# Reshaping a nanobody's interface with bacterial RNase H

The target was a bacterial RNase H, an enzyme that cuts the RNA strand of RNA–DNA hybrids, and the binder was a 121-residue nanobody. All structures and binding effects described here were computed, and none was measured in a laboratory.

Target sequence: MKAKIYCDGASRGNPGDAGIGCVIIFDNKKVEISEYIGKTTNNVAEYTALIKGLEEALRQKAQEIEIFSDSELLVHQINGIYKVRNKNLVPLYEKAKKLLSNFKKYQIFHIYRENNFIADKLAKEASWKSKK

Starting nanobody: EVQLVESGGGLVQAGGSLRLSCAASGRTSSINLMGWFRQAPGKERTFVARIRVSTGSTYYADSVKGRFTISRDNAKNTVYLQMNSLKPEDTAIYYCAALVRELSGSWKDYWGQGTQVTVSS

Here is the predicted structure of the unmutated complex.
Amino acid sequence: MKAKIYCDGASRGNPGDAGIGCVIIFDNKKVEISEYIGKTTNNVAEYTALIKGLEEALRQKAQEIEIFSDSELLVHQINGIYKVRNKNLVPLYEKAKKLLSNFKKYQIFHIYRENNFIADKLAKEASWKSKK
Amino acid sequence: EVQLVESGGGLVQAGGSLRLSCAASGRTSSINLMGWFRQAPGKERTFVARIRVSTGSTYYADSVKGRFTISRDNAKNTVYLQMNSLKPEDTAIYYCAALVRELSGSWKDYWGQGTQVTVSS
Repeated sequence: MKAKIYCDGASRGNPGDAGIGCVIIFDNKKVEISEYIGKTTNNVAEYTALIKGLEEALRQKAQEIEIFSDSELLVHQINGIYKVRNKNLVPLYEKAKKLLSNFKKYQIFHIYRENNFIADKLAKEASWKSKK
Repeated sequence: EVQLVESGGGLVQAGGSLRLSCAASGRTSSINLMGWFRQAPGKERTFVARIRVSTGSTYYADSVKGRFTISRDNAKNTVYLQMNSLKPEDTAIYYCAALVRELSGSWKDYWGQGTQVTVSS
């Protein structure tokens, strides 16, 4: 089964109240995640959103995935272009790579925020501590 | 861009009631949520209540649930916070906020200047 994952994290300050948003699209089925994750940084929120999206895709038994993020840093770090040096990001990066290893095939793409607007909306709403 | 102007703050005795108003102007058709946050002296700003513009769906922080009511006048782009059974711990600056879809397609928070609410015991 093939899935598309749109993910975004939002923090109201750096650090600040943070939320994550994910849209996971299978053939004719869609799962949305909108979750408050406490006070944290923008980059931690972005990685947390990726991790939550990957975990849901595994729960749904997807084997091949395409991932879309508007975080250029995250995309380049996952693709091995940038080294992960930040102490707070290293364990999240390692968890994401471990989760990715469970898929037969994956690709991750950087997209502009305007093309990620549903995940952005879900993350921003969650940062209000607001449930859908 | 969206501008938000709060009014209705003041001094009230514990157990009393107060109604806050927030008028939105500018690109109001792009507003997804409107709501209220508050900041007590020496503390961080915290969520109080919000209303979804398209559906009227409301959500409240646990500390105010059952005592505060958020509502909206669609014709005036104005949001209200009815505050009943007020307690000294409700003392704070109350900020109106809006979650707005920008022309770029991204989402941004807009804030008013705040209105003071003081609850005396």

Residues are numbered sequentially along each chain, not by an antibody scheme.

The starting design sat against the target's C-terminal helix and the tail following it. The binder's L33, F37, F47, R50, A97 and L99 surrounded target W128, while its N32 and R52 made polar contacts with target E125. CDR3 lay along the helix, with W107 against target D120, K121 and K124. Salt bridges joined binder D109 to target R12 and binder E44 to target K39.

Each candidate was made from the best design so far, called the parent, and compared with it.

## L99W

After L99W, the binder was predicted to hold the target far more loosely than the parent did. In CDR3, L99 had packed against target K124, E125 and W128. The tryptophan variant had no reliable pose, so its contacts could not be read. A likely explanation is that the large, rigid indole did not fit a space that leucine already filled.

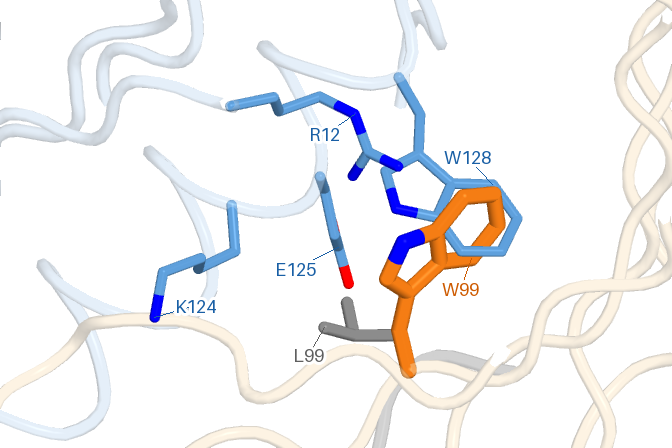
L99W, laid onto the parent's pose near target K124, E125 and W128, with the old side chain gray, the new one orange and target residues blue. Here and below, any dashes link polar atoms that lie close in one sampled model; the text goes by what most predictions agree on, which may be fewer bonds.

## N32W + R101F + W107V

The N32W + R101F + W107V variant probably bound much less strongly. In the parent, N32 in CDR1 hydrogen-bonded to target E125, R101 in CDR3 rested on target F117, and W107 lay along the helix. No dependable binding arrangement emerged after the changes, and the loss could not be assigned to any one of them.

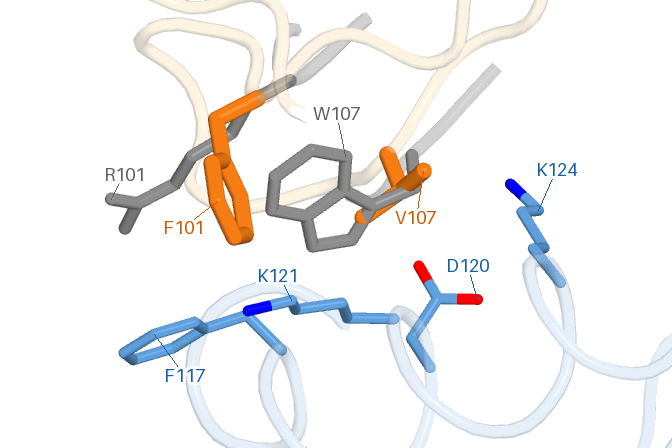
W107V and R101F beside target F117, D120, K121 and K124.

## N32S

With N32S, the binder appeared in the model to bind more tightly. Serine kept the hydrogen bond that asparagine had made to target E125, so the contacts alone did not explain the gain. A hydroxyl is a good donor to a carboxylate, and it may have met this one at a better angle. This candidate became the parent.

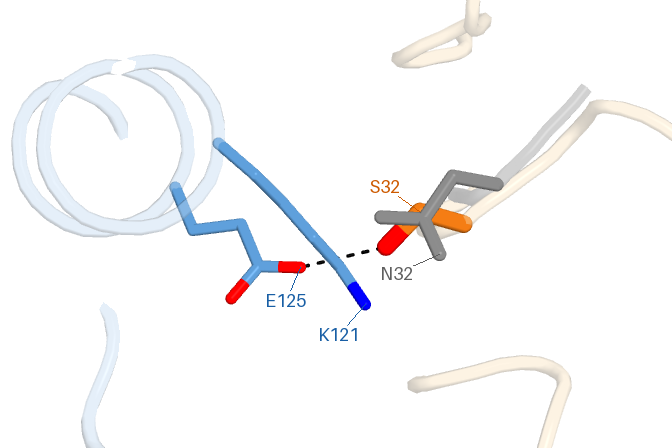
N32S near target K121 and E125.

## S32Y

After S32Y, the predicted grip was about as tight as the parent's. Tyrosine also hydrogen-bonded to target E125 and added packing against it and K121, while binder R50 gained a salt bridge to E125. However, R50 lost its hydrogen bond to the backbone of target K131, and binder Y59 left target S130 and K131. Gains and losses may have cancelled. Serine stayed, although the position evidently had room for a ring.

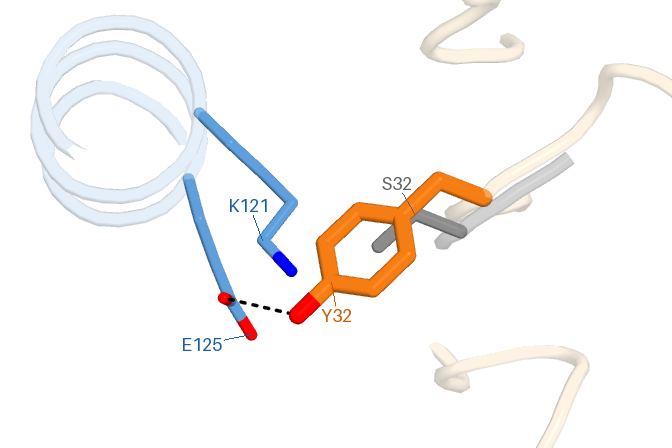
S32Y near target K121 and E125.

## W107I

The W107I variant was expected to bind less strongly. Tryptophan had hydrogen-bonded to the backbone of target F117, bonded through its own backbone to D120 and K124, and packed against D120, K121 and K124. Isoleucine kept the K121 and K124 contacts but lost those with F117 and D120. The binder's S32–E125 and R50–K131 hydrogen bonds to the target also disappeared. Hydrophobicity alone seemed insufficient here, since isoleucine lacks both the indole's broad face and its NH donor.

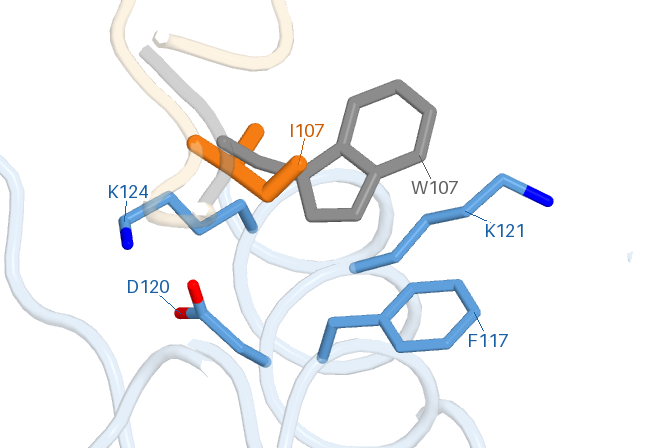
W107I beside target F117, D120, K121 and K124.

## W107P

With W107P, modelled binding was far weaker. Proline only grazed target D120, K121 and K124, and tryptophan's hydrogen bonds were gone. Binder S106 found a hydrogen bond to D120, but S32, R50 and Y59 all lost contacts. Proline has no backbone NH and restricts the loop's shape, which may explain why it cost more than isoleucine.

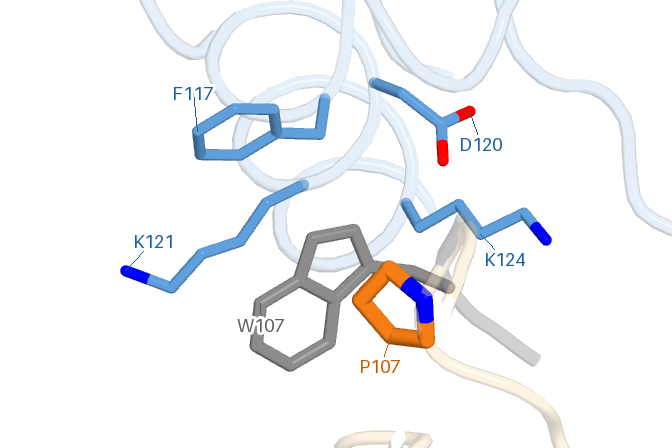
W107P beside target F117, D120, K121 and K124.

## G35A + Y59N + S106Y

After G35A + Y59N + S106Y, the computed hold on the target was much looser. In the parent, G35 in CDR1 lay at the edge of target W128, Y59 in CDR2 packed against target S130 and K131, and S106 in CDR3 touched target R113. The candidate could not be placed reliably. Crowding at 35 or 106 and loss of the ring at 59 were all possible causes.

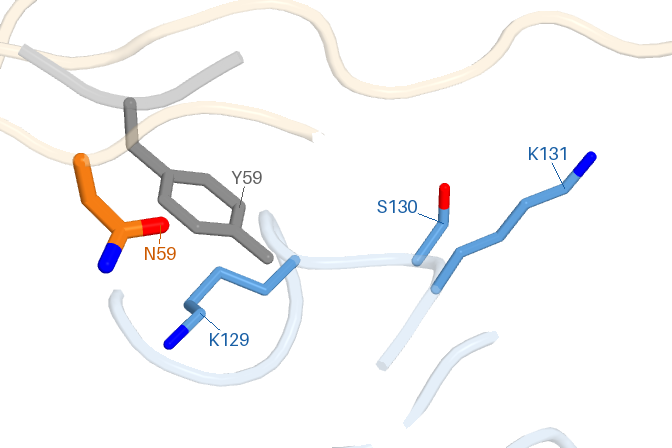
Y59N near target K129, S130 and K131.

## S106N

The S106N variant was predicted to bind less strongly. Like serine, asparagine packed against target R113, and it added a hydrogen bond to the backbone of target E114, while binder Y59 lost contact with target K131. These small differences did not clearly explain the decline. A new hydrogen bond need not help, because it replaces bonds that both partners could make with water.

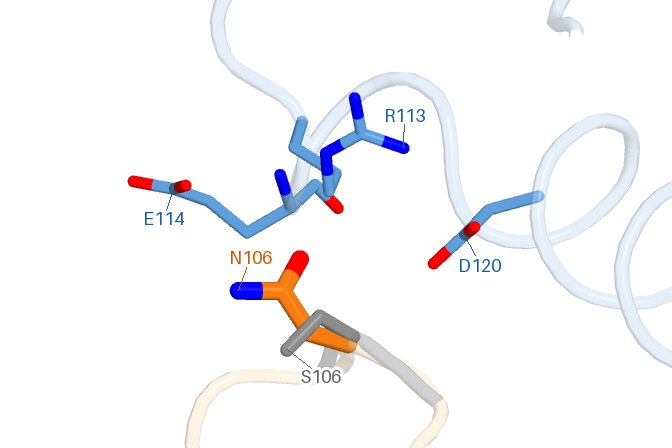
S106N near target R113, E114 and D120.

## D109E

With D109E, the binder appeared to bind more tightly in the prediction. Glutamate preserved this CDR3 position's salt bridge with target R12 and hydrogen bond to target W128. Binder W107 gained packing against target F117, while R50 and Y59 lost contacts with the tail at S130 and K131. The extra methylene may have let the carboxylate reach its partners while CDR3 settled against the helix. D109E joined N32S in the parent.

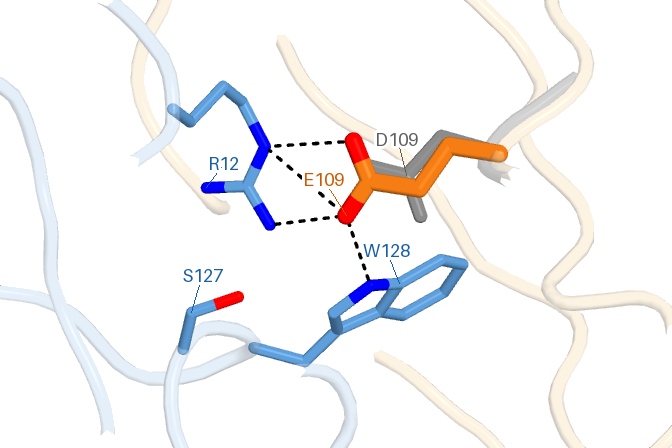
D109E near target R12, S127 and W128.

## S104N

After S104N, the binder was expected to hold on far more loosely. Both serine and asparagine made only marginal contact with target E114. The difference showed at binder W107, which gained packing against target K124 but lost its backbone hydrogen bonds to D120 and K124. This suggested that S104 mattered by shaping CDR3.

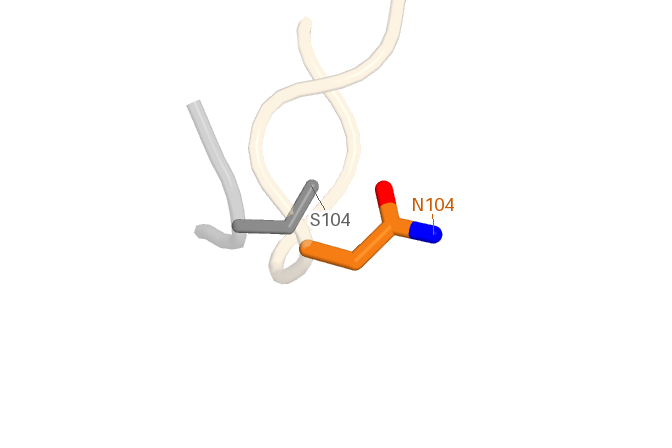
S104N, with no target residue close enough to be drawn.

## L99Y + R101Y + E109M

The L99Y + R101Y + E109M variant probably bound far less strongly, and it had no trustworthy pose. The changes replaced the leucine against target K124, E125 and W128, the arginine on target F117, and the glutamate paired with target R12. Methionine cannot form that salt bridge, and a ring at 99 had already fared badly, but their separate effects remained unknown.

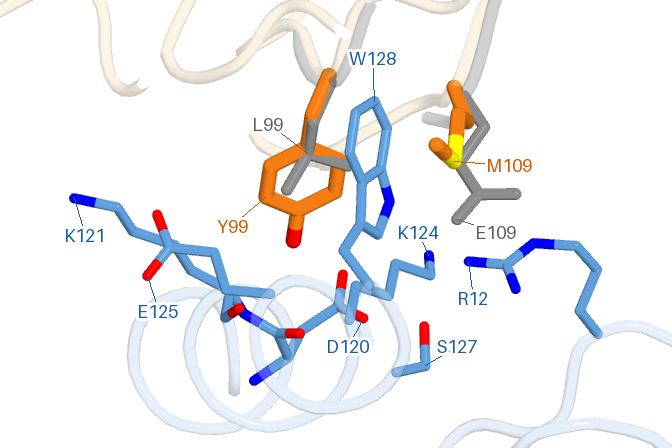
L99Y and E109M, laid onto the parent's pose near target R12, K124, E125 and W128.

## R52L

With R52L, predicted binding was weaker. In CDR2, arginine had formed a salt bridge with target E125, whereas leucine merely packed against it. Binder L99 lost its own contact with E125. W107 also rearranged, trading its bond to the F117 backbone and its backbone bond to D120 for another D120 hydrogen bond and packing on K124. Placing a hydrocarbon beside the carboxylate, instead of a positive charge, probably contributed to the loss.

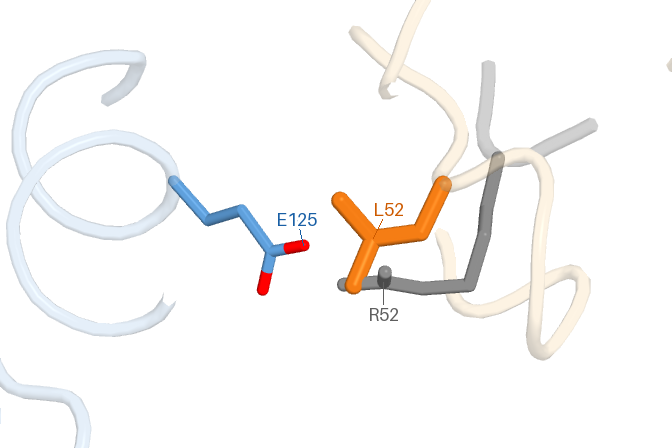
R52L beside target E125.

## G35Y

After G35Y, the modelled hold was far looser, and no reliable pose was found. Glycine had scarcely contacted target W128, but that did not mean there was room to spare. A tyrosine ring there probably intruded on the space needed by W128 or the binder residues around it.

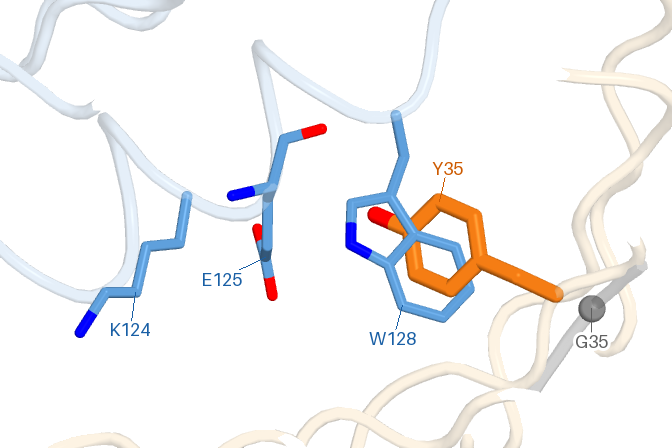
G35Y, laid onto the parent's pose near target K124, E125 and W128.

## S32R + R52Y + G105L

The S32R + R52Y + G105L variant was computed to bind much less strongly. Arginine at 32 gave up the hydrogen bond to target E125 and brought a positive charge close to target K121. Tyrosine at 52 replaced the E125 salt bridge with a hydrogen bond and packing. In CDR3, G105 had just brushed target F117, whereas leucine packed against E114. Binder L33 also left E125, and W107 lost hydrogen bonds to F117 and D120. Charge repulsion and a displaced loop were both plausible, but could not be separated.

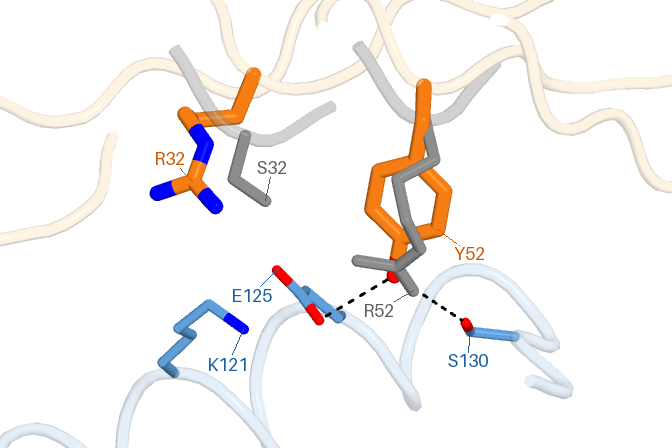
R52Y and S32R near target K121, E125 and S130.

## A98L + E102S + L103S

With A98L + E102S + L103S, the binder appeared in the calculation to bind more tightly. All three positions lay in CDR3. Residue 98 stayed at the fringe of target W128, and neither 102 nor 103 touched the target consistently, before or after. Binder W107 lost its packing against F117, so the contacts did not explain the improvement. The changes may have favored the loop's bound shape, and they were carried forward together.

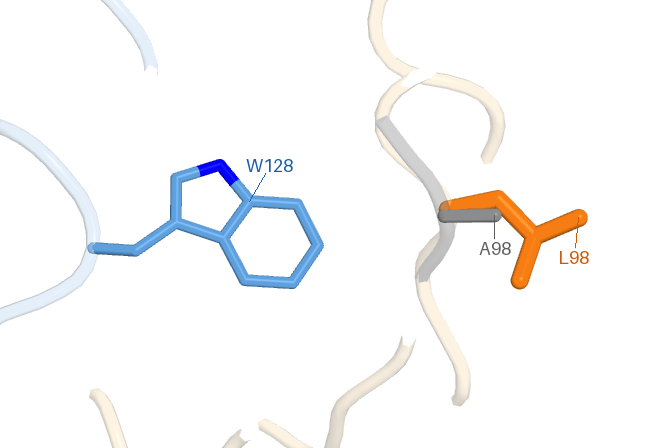
A98L near target W128.

## What this target wants from a binder

The best design carried N32S + A98L + E102S + L103S + D109E. It was predicted to bind far better than the starting design, with a confidently modelled interface.

Final nanobody: EVQLVESGGGLVQAGGSLRLSCAASGRTSSISLMGWFRQAPGKERTFVARIRVSTGSTYYADSVKGRFTISRDNAKNTVYLQMNSLKPEDTAIYYCALLVRSSSGSWKEYWGQGTQVTVSS

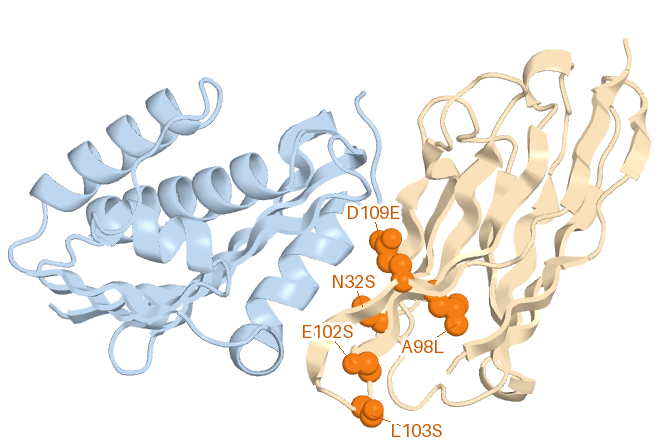
The final complex, with the target pale blue, the binder pale orange and side chains that differ from the start as orange spheres.

The predictions favored a close-fitting pocket for target W128, lined by binder L33, F37, F47, R50, A97 and L99. Leucine at 99 and glycine at 35 were best left alone, as a large ring at either was very costly. Along the target helix, they favored tryptophan at 107, combining broad packing with hydrogen bonds, and serine over asparagine at 104 and 106.

The target's charged residues called for matched partners. E125 was best served by arginine at binder position 52 and a hydroxyl at 32, from serine or tyrosine. Target R12 paired better with glutamate than aspartate at 109. Contacts with target S130 and K131 seemed dispensable.

Overall, the predictions argued against crowding W128, removing the positive charge beside E125 or disturbing W107's hydrogen bonds. They favored conservative polar changes at 32 and 109, along with the combined changes at 98, 102 and 103, which hardly touched the target.